Side-chain recognition between a minibinder and acyloxyacyl hydrolase

The target is acyloxyacyl hydrolase from Rhodobacterales.

Target sequence: MADGTFAVAMLLLGLTDMSMNHCGTANGCLGKTDAEPRVMISAGQVLERRASAMNEIYFRYDLPYKRGPFGEAVGLSVAENGETWVGFGHTYTVNFGMTPFYGQLHAMPGLYFDNGGFDLGGPLEFRSGVELGWEARNGWRMALSYDHRSNAGIYDDNPGMETVALRVSFPTR

Starting binder sequence: NDDEEEMKEPEKAFLSILLKELKKTIRAMEEDAAKGSPVAAIAAKALKAAFTNFVKTMPPDERKDVLNLWAKA

Backbone model:
């Protein structure tokens, strides 16, 4: 997967939404509005160049506000070999009409601590990807997700990681 | 039952896929936890607790569909 594909998609879709639905409002393009906070639990497999697979647990907290069309979130993941990533970033969610289906893109800068695991070239790592899911009437969500971590070429080496996971999330309030 | 809100067939199909993947993921994590993986142990426990809470908080008609699909997964 090319670096930044999902981040670019999020910007294209989110900035279009912002232009159409937010810039003309009293709050402006990136006006802060209330949003429902969520906890997300993600469990899946981390793949380095598709050669190694290991388990990962990833927790994300979606903050109680949006800026224009964009949500914000913080995340913490731990992989089986001790690798840890902590990050903060943005999400863009599309609900598909009157169905329970949704898609979400995310782009989150963060810090990677290899702790004896895979060397990713440096500590600054961007996690970006997509989930496709189903939202229950009580606000719970289930999704399949794919994301990619890279340093976006900031360091000399950019091996990257891929993660495929099952996600469950729920409103906290 | 014509008056009750039931899930449409595409919604059931997608939910069935998600529930199968959730069950598969839990089983895979339980297998790895038995081999000594603490990450897998936490993942299995968290996902099972989340599913239990999910089912407990659903409207009865949605719960029925979810549990039927879960049994088939």
């Amino acid at each position: 997967m090319a670096d930044g594909t999902f981040a670019v998609a999020m910007l294209l879709l989110g900035l279009t939404d912002m232009s159409m639905n937010h810039c003309g409002t009293a709050n402006g393009c990136l006006g802060k509005t209330d949003a429902e906070p969520r906890v997300m639990i993600s469990a899946g497999q981390v793949l380095e160049r598709r050669a190694s697979a290991m388990n990962e647990i990833y927790f994300r907290y979606d903050l109680p506000y949006k800026r224009g069309p964009f949500g914000e979130a913080v995340g913490l993941s731990v992989a089986e070999n001790g690798e840890t990533w902590v990050g903060f970033g943005h999400t863009y969610t599309v609900n598909f009409g009157m169905t329970p289906f949704y898609g979400q893109l995310h782009a989150m800068p963060g810090l990677y601590f290899d702790n004896g695991g895979f060397d990713l070239g440096g500590p600054l790592e961007f996690r970006s990807g997509v989930e496709l899911g189903w939202e229950a009437r009580n606000g719970w969500r289930m999704a399949l997700s794919y994301d990619h971590r890279s340093n976006a070429g900031i360091y000399d080496d950019n091996p990257g990681m891929e993660t495929v996971a099952l996600r469950v999330s729920f409103p906290t309030r | 039952n014509d008056d009750e809100e039931e899930m449409k067939e595409p919604e059931k199909a997608f939910l069935s896929i998600l529930l199968k993947e959730l069950k598969k993921t839990i089983r895979a994590m339980e297998e790895d936890a038995a081999k000594g993986s603490p990450v897998a142990a936490i993942a299995a426990k968290a996902l099972k607790a989340a599913f239990t809470n999910f089912v407990k908080t659903m409207p009865p008609d949605e719960r029925k569909d979810v549990l039927n699909l879960w049994a088939k997964a």

All structures and binding outcomes described here are computational predictions, and none was measured in an assay.

The first step, E21M, replaces a glutamate in the binder's first helix that rests against target L144. For this variant, the predicted strength of binding shrinks. Methionine still meets L144, but binder L18 loses target W134. The position may prefer a side chain with a polar tip.

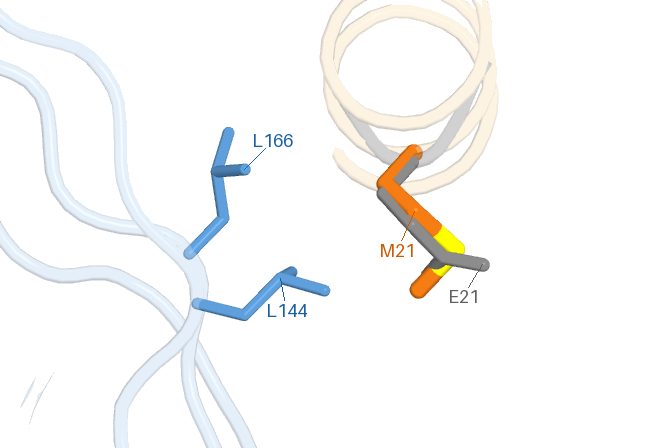
E21M beside target L144 and L166, with the old side chain gray, the new one orange and target residues blue. The close-ups each come from a single predicted structure, whose polar contacts are dashed; the text goes by what most predictions agree on, which may be fewer bonds.

A43K changes a second-helix alanine that touches target I57. Should the binder carry it, affinity is expected to fall sharply. No reliable pose emerges; a long, charged side chain probably cannot fit where a methyl group meets a hydrophobic strand.

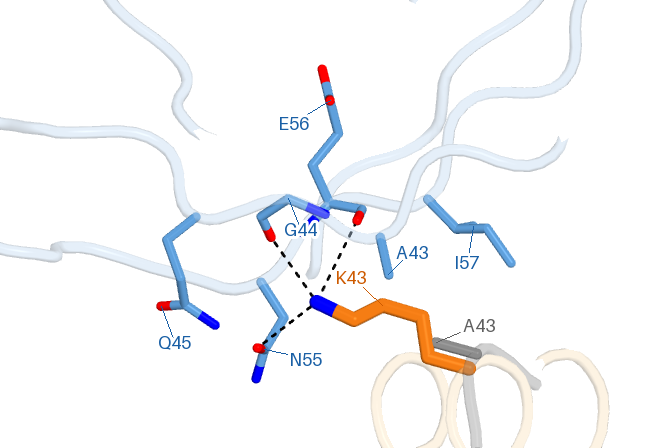
Binder mutation A43K near target A43, G44, Q45, N55, E56 and I57.

E5W/A28I/I42L alters a loop glutamate that grazes target R137 and two helical residues with no lasting target contact. In the model, this combination favors binding, and it becomes the parent sequence. W5 lies against target R137, I28 brushes target Q45, and L42 reaches target I57 and F59. Added nonpolar contact plausibly helps, though no single mutation can be credited.

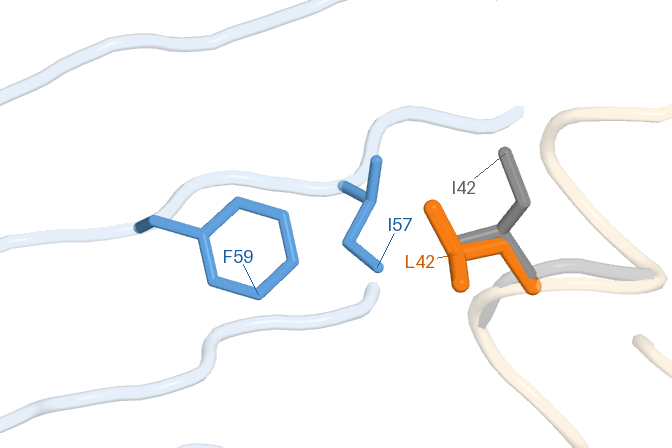
I42L with target I57 and F59.

F14I/D61N/E62R replaces a first-helix ring lying on target F101, L132, G133 and W134, along with two third-helix acids that form salt bridges to target R137. It greatly weakens predicted binding. The binder cannot be placed with confidence. Losing the ring and setting a positive charge opposite the arginine could both contribute.

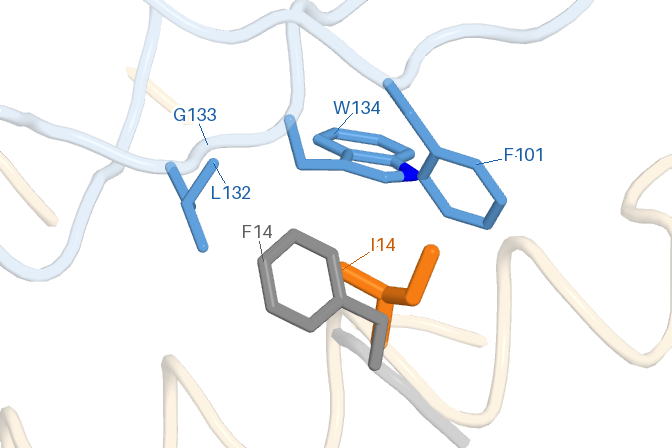
F14I, laid onto the earlier design's pose, with target F101, L132, G133 and W134.

P59E changes a loop proline that touches target R137. This variant is predicted to bind more tightly than the parent sequence and is carried forward. Binder E59 touches the same arginine without a new salt bridge, so the contacts do not explain the gain. General charge attraction or a more relaxed loop might.

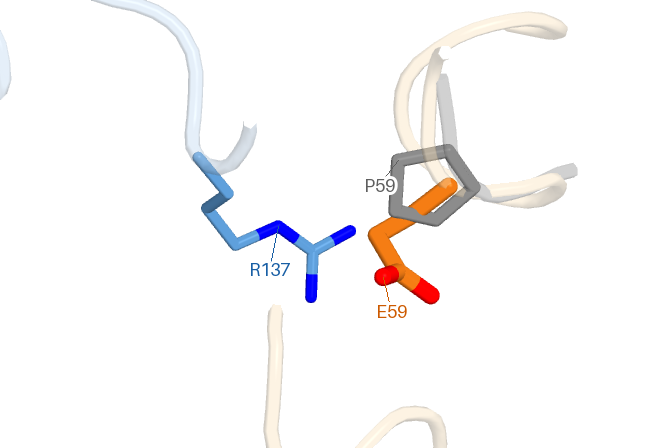
P59E beside target R137.

E59Q/D61E/E62W alters three binder residues around target R137, including E62, which both pairs with its charge and hydrogen-bonds to its backbone. When introduced together, these mutations severely impair modelled binding. No dependable pose results, perhaps because two acids are removed and the third is lengthened.

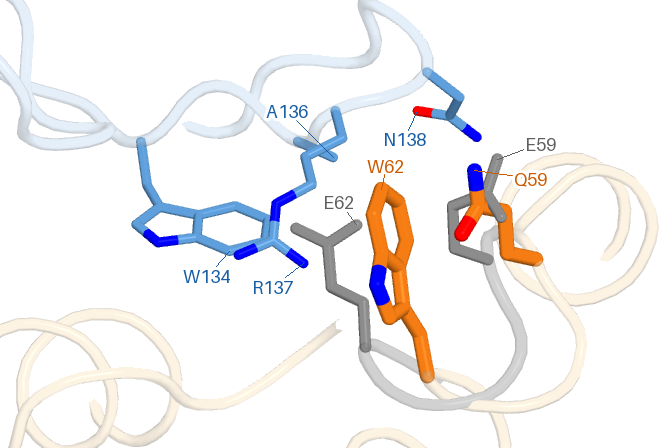
E62W and E59Q with target W134, A136, R137 and N138.

In E11K/D32N/F54V, the original glutamate touches target P100 and F101, the aspartate hydrogen-bonds to target N55, and the phenylalanine rests on target A136 and W140. For this variant, computed binding strength shrinks greatly. K11 and N32 keep their partners, while V54 touches target W140 and F170 and makes a backbone hydrogen bond to target N138. Contacts shift elsewhere too, leaving the cause unresolved.

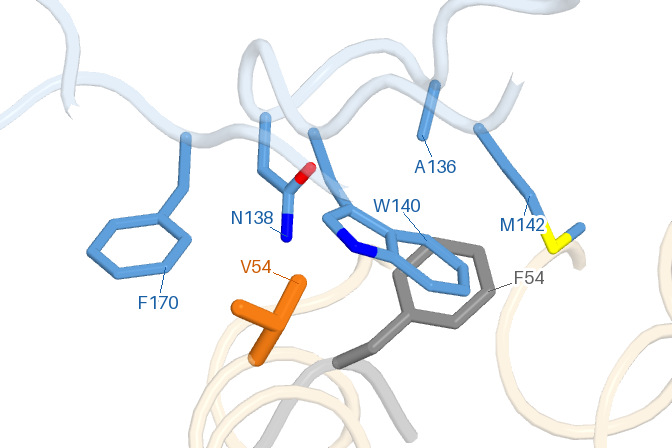
F54V among target A136, N138, W140, M142 and F170.

L15M/L19Y/L22I replaces three first-helix leucines that together cover target W134, M142 and L166. Should the binder carry all three mutations, its predicted affinity will fall steeply. M15 keeps target W134, but Y19 only grazes target M142 and I22 loses it. Poorer coverage of that methionine is a likely contributor.

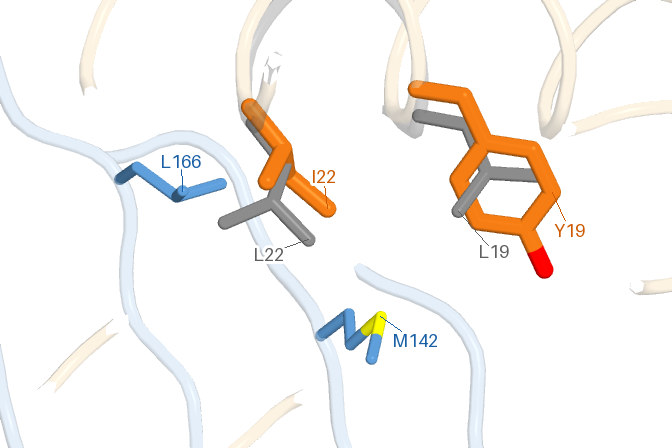
L22I and L19Y with target M142 and L166.

P10Q replaces a first-helix proline in marginal contact with target F101. It has an essentially neutral influence on modelled binding and is not kept. Glutamine is just as peripheral, which may explain the tolerance.

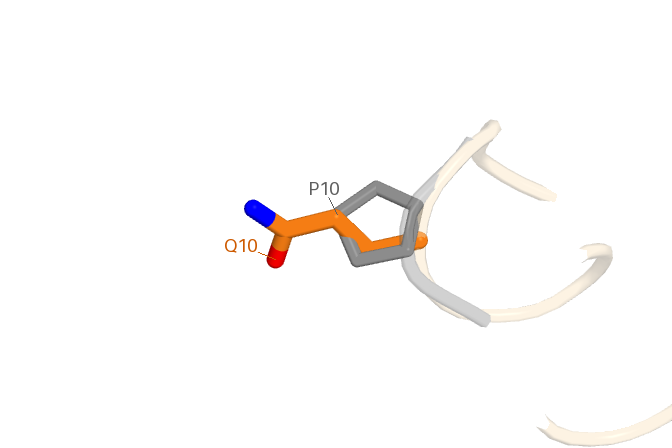
P10Q, with no target residue near enough to be drawn.

M7F changes a loop methionine lying against target W134. It weakens predicted binding. Phenylalanine keeps that contact, and binder L18 and M58 gain target G133 and W134 respectively, so the contacts offer no clear reason.

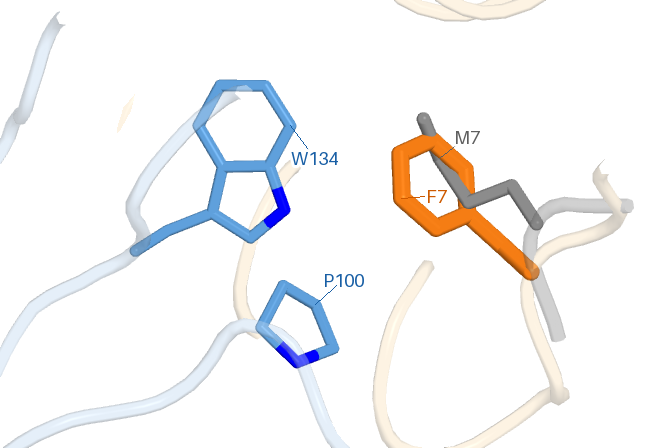
M7F with target P100 and W134.

E11K/L42R/D61E changes the glutamate beside target P100 and F101, the leucine on target I57 and F59, and an aspartate paired with target R137. The variant is predicted to bind far less tightly than the parent sequence. K11 keeps its neighbors, but R42 only skims target I57 and E61 loses the salt bridge. Both losses may matter, as may the charge reversal at binder position 11.

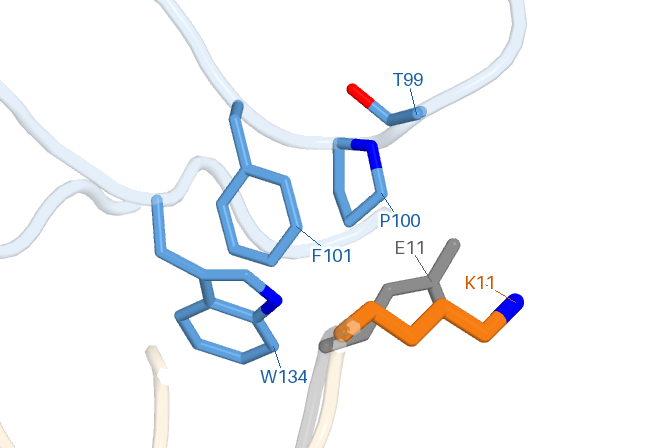
E11K with target T99, P100, F101 and W134.

E11F changes only the glutamate beside target P100 and F101. When introduced into this binder, it impairs computed binding. The ring adds target T99, but binder W5, M7 and L22 lose target R137, W134 and M142 respectively. Its bulk may unsettle packing elsewhere.

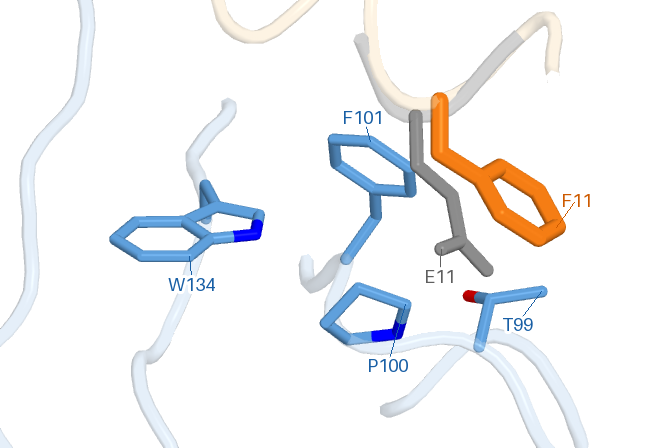
E11F with target T99, P100, F101 and W134.

M29L replaces a first-helix methionine that spans target A43, G44 and N55. For this variant, predicted binding strength shrinks markedly. Leucine retains only N55, binder T25 loses target A43, and binder D32 comes near the like charge of target E80. Methionine's longer, unbranched chain seems to reach small strand residues that leucine cannot.

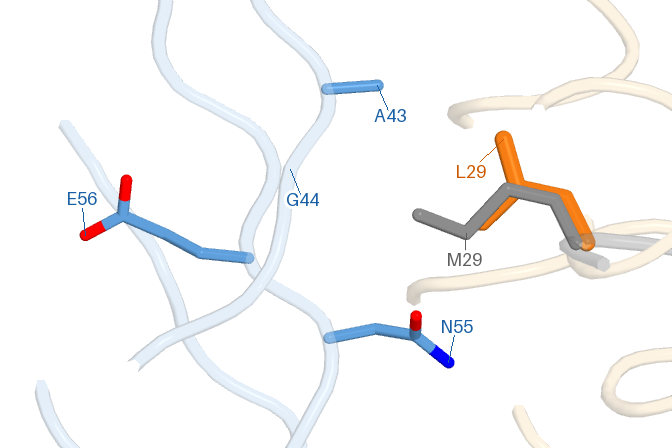
M29L with target A43, G44, N55 and E56.

E62Y removes the glutamate that touches target A136 and holds target R137 by both side chain and backbone. Should the binder carry it, affinity is expected to fall a long way. Tyrosine contacts target W134 and A136 and hydrogen-bonds to the tryptophan, which apparently cannot replace the two polar links to the arginine.

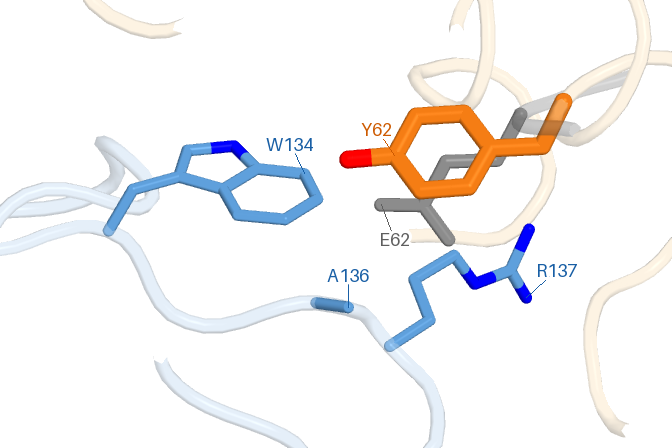
E62Y with target W134, A136 and R137.

E62D shortens that same partner of target R137 by one carbon. This mutation strongly disfavors binding in the model. Aspartate keeps a salt bridge but loses the backbone hydrogen bond and target A136, while binder D61 loses its own salt bridge. Charge alone thus seems insufficient without glutamate's reach.

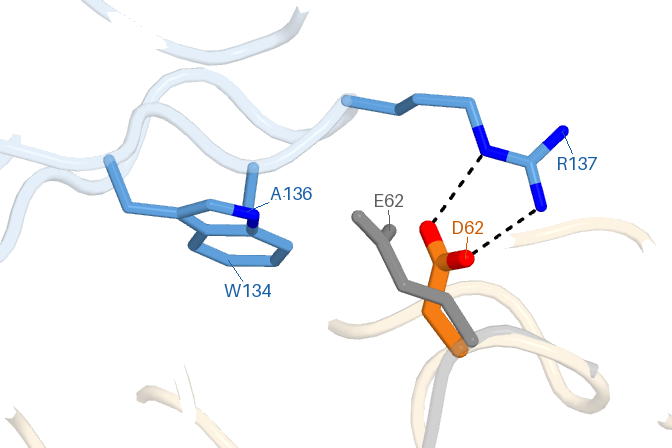
E62D with target W134, A136 and R137.

F54M replaces the second-helix ring resting on target A136 and W140. It improves predicted binding and joins the parent sequence. Methionine keeps W140, reaches target M142 and makes a backbone hydrogen bond to target N138. Target W134 gains a hydrogen bond from binder E11 and contact with M58, while losing binder M7 and L18. Valine at position 54 also allows the N138 bond, so flexible reach toward M142 may be what distinguishes methionine.

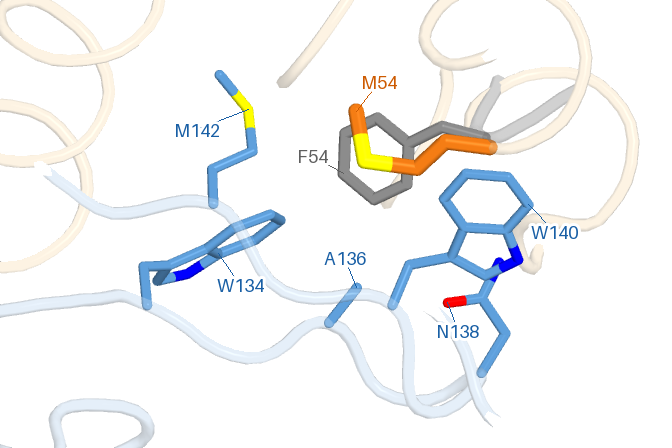
F54M among target W134, A136, N138, W140 and M142.

E21Q removes the charge from the glutamate on target L144. The variant is predicted to bind about as tightly as the parent sequence, which stays unchanged. Glutamine touches target L144 and L166. Taken with E21M, this suggests that polarity matters more here than charge.

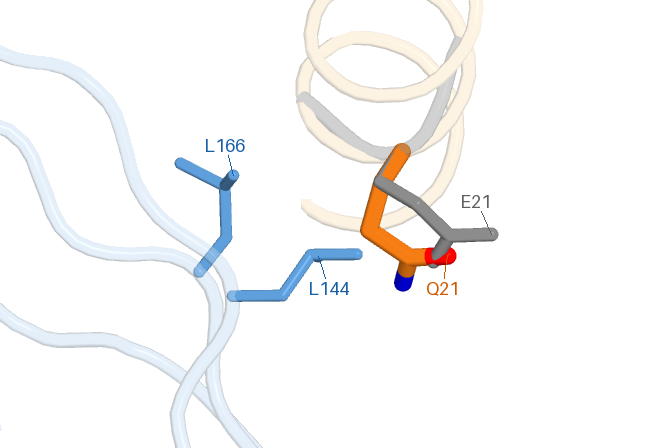
E21Q with target L144 and L166.

L19V/T57Y/E62W changes a leucine on target M142, a threonine hydrogen-bonded to target N138, and the glutamate holding target R137. When introduced together, the mutations greatly impair modelled binding. V19 keeps its partner, Y57 retains only its backbone hydrogen bond, and W62 spreads over target P100, W134, A136 and R137 without the polar links. The single mutations at binder position 62 suggest that losing glutamate accounts for much of the drop.

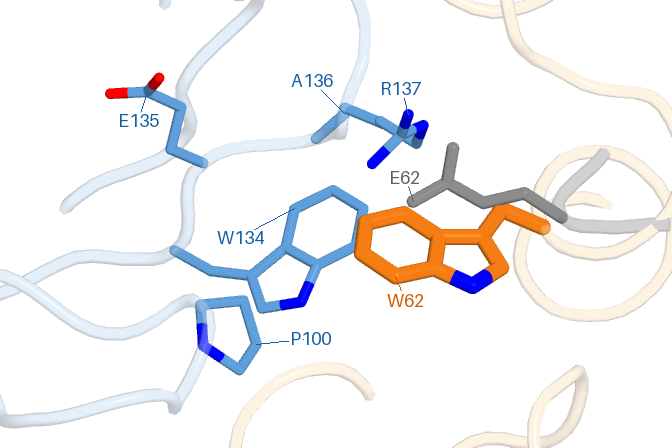
E62W with target P100, W134, E135, A136 and R137.

The best design of the series carries E5W/A28I/I42L/F54M/P59E. Its interface is modelled with confidence, and it is predicted to bind far better than the starting binder.

Final binder sequence: NDDEWEMKEPEKAFLSILLKELKKTIRIMEEDAAKGSPVAALAAKALKAAFTNMVKTMEPDERKDVLNLWAKA

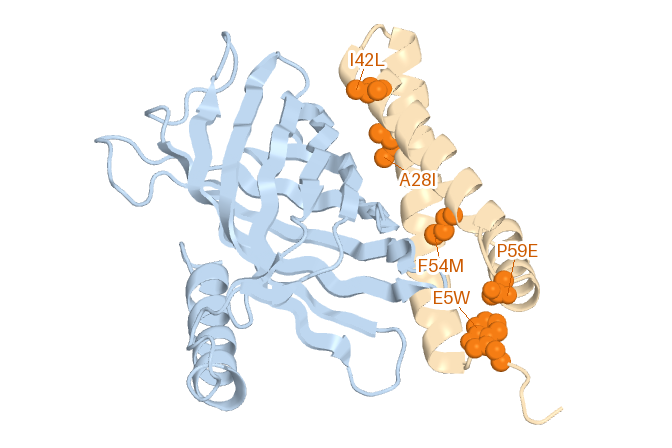
The final complex, with the target pale blue, the binder pale orange and side chains that differ from the start as orange spheres.

The predictions favor a binder that covers the target's strands with well-fitted nonpolar side chains. In the first helix, F14 and leucines 15, 18, 19 and 22 cover the region around target W134 and M142, and M29 reaches target A43 and G44. In the second, the preferred residues are a small alanine at 43, methionine at 54 and, on evidence from combined mutations only, leucine at 42.

At the target loop bearing R137 and N138, the predictions favor glutamate at binder position 62 most clearly, accompanied by E59, D61 and the hydrogen bonds of T57. Binder position 21 suits glutamate or glutamine, and position 11 fares best with glutamate. The changes to avoid are positive charges facing target I57, phenylalanine at binder position 7 or 11, leucine in place of M29, and a shorter or aromatic side chain in place of E62.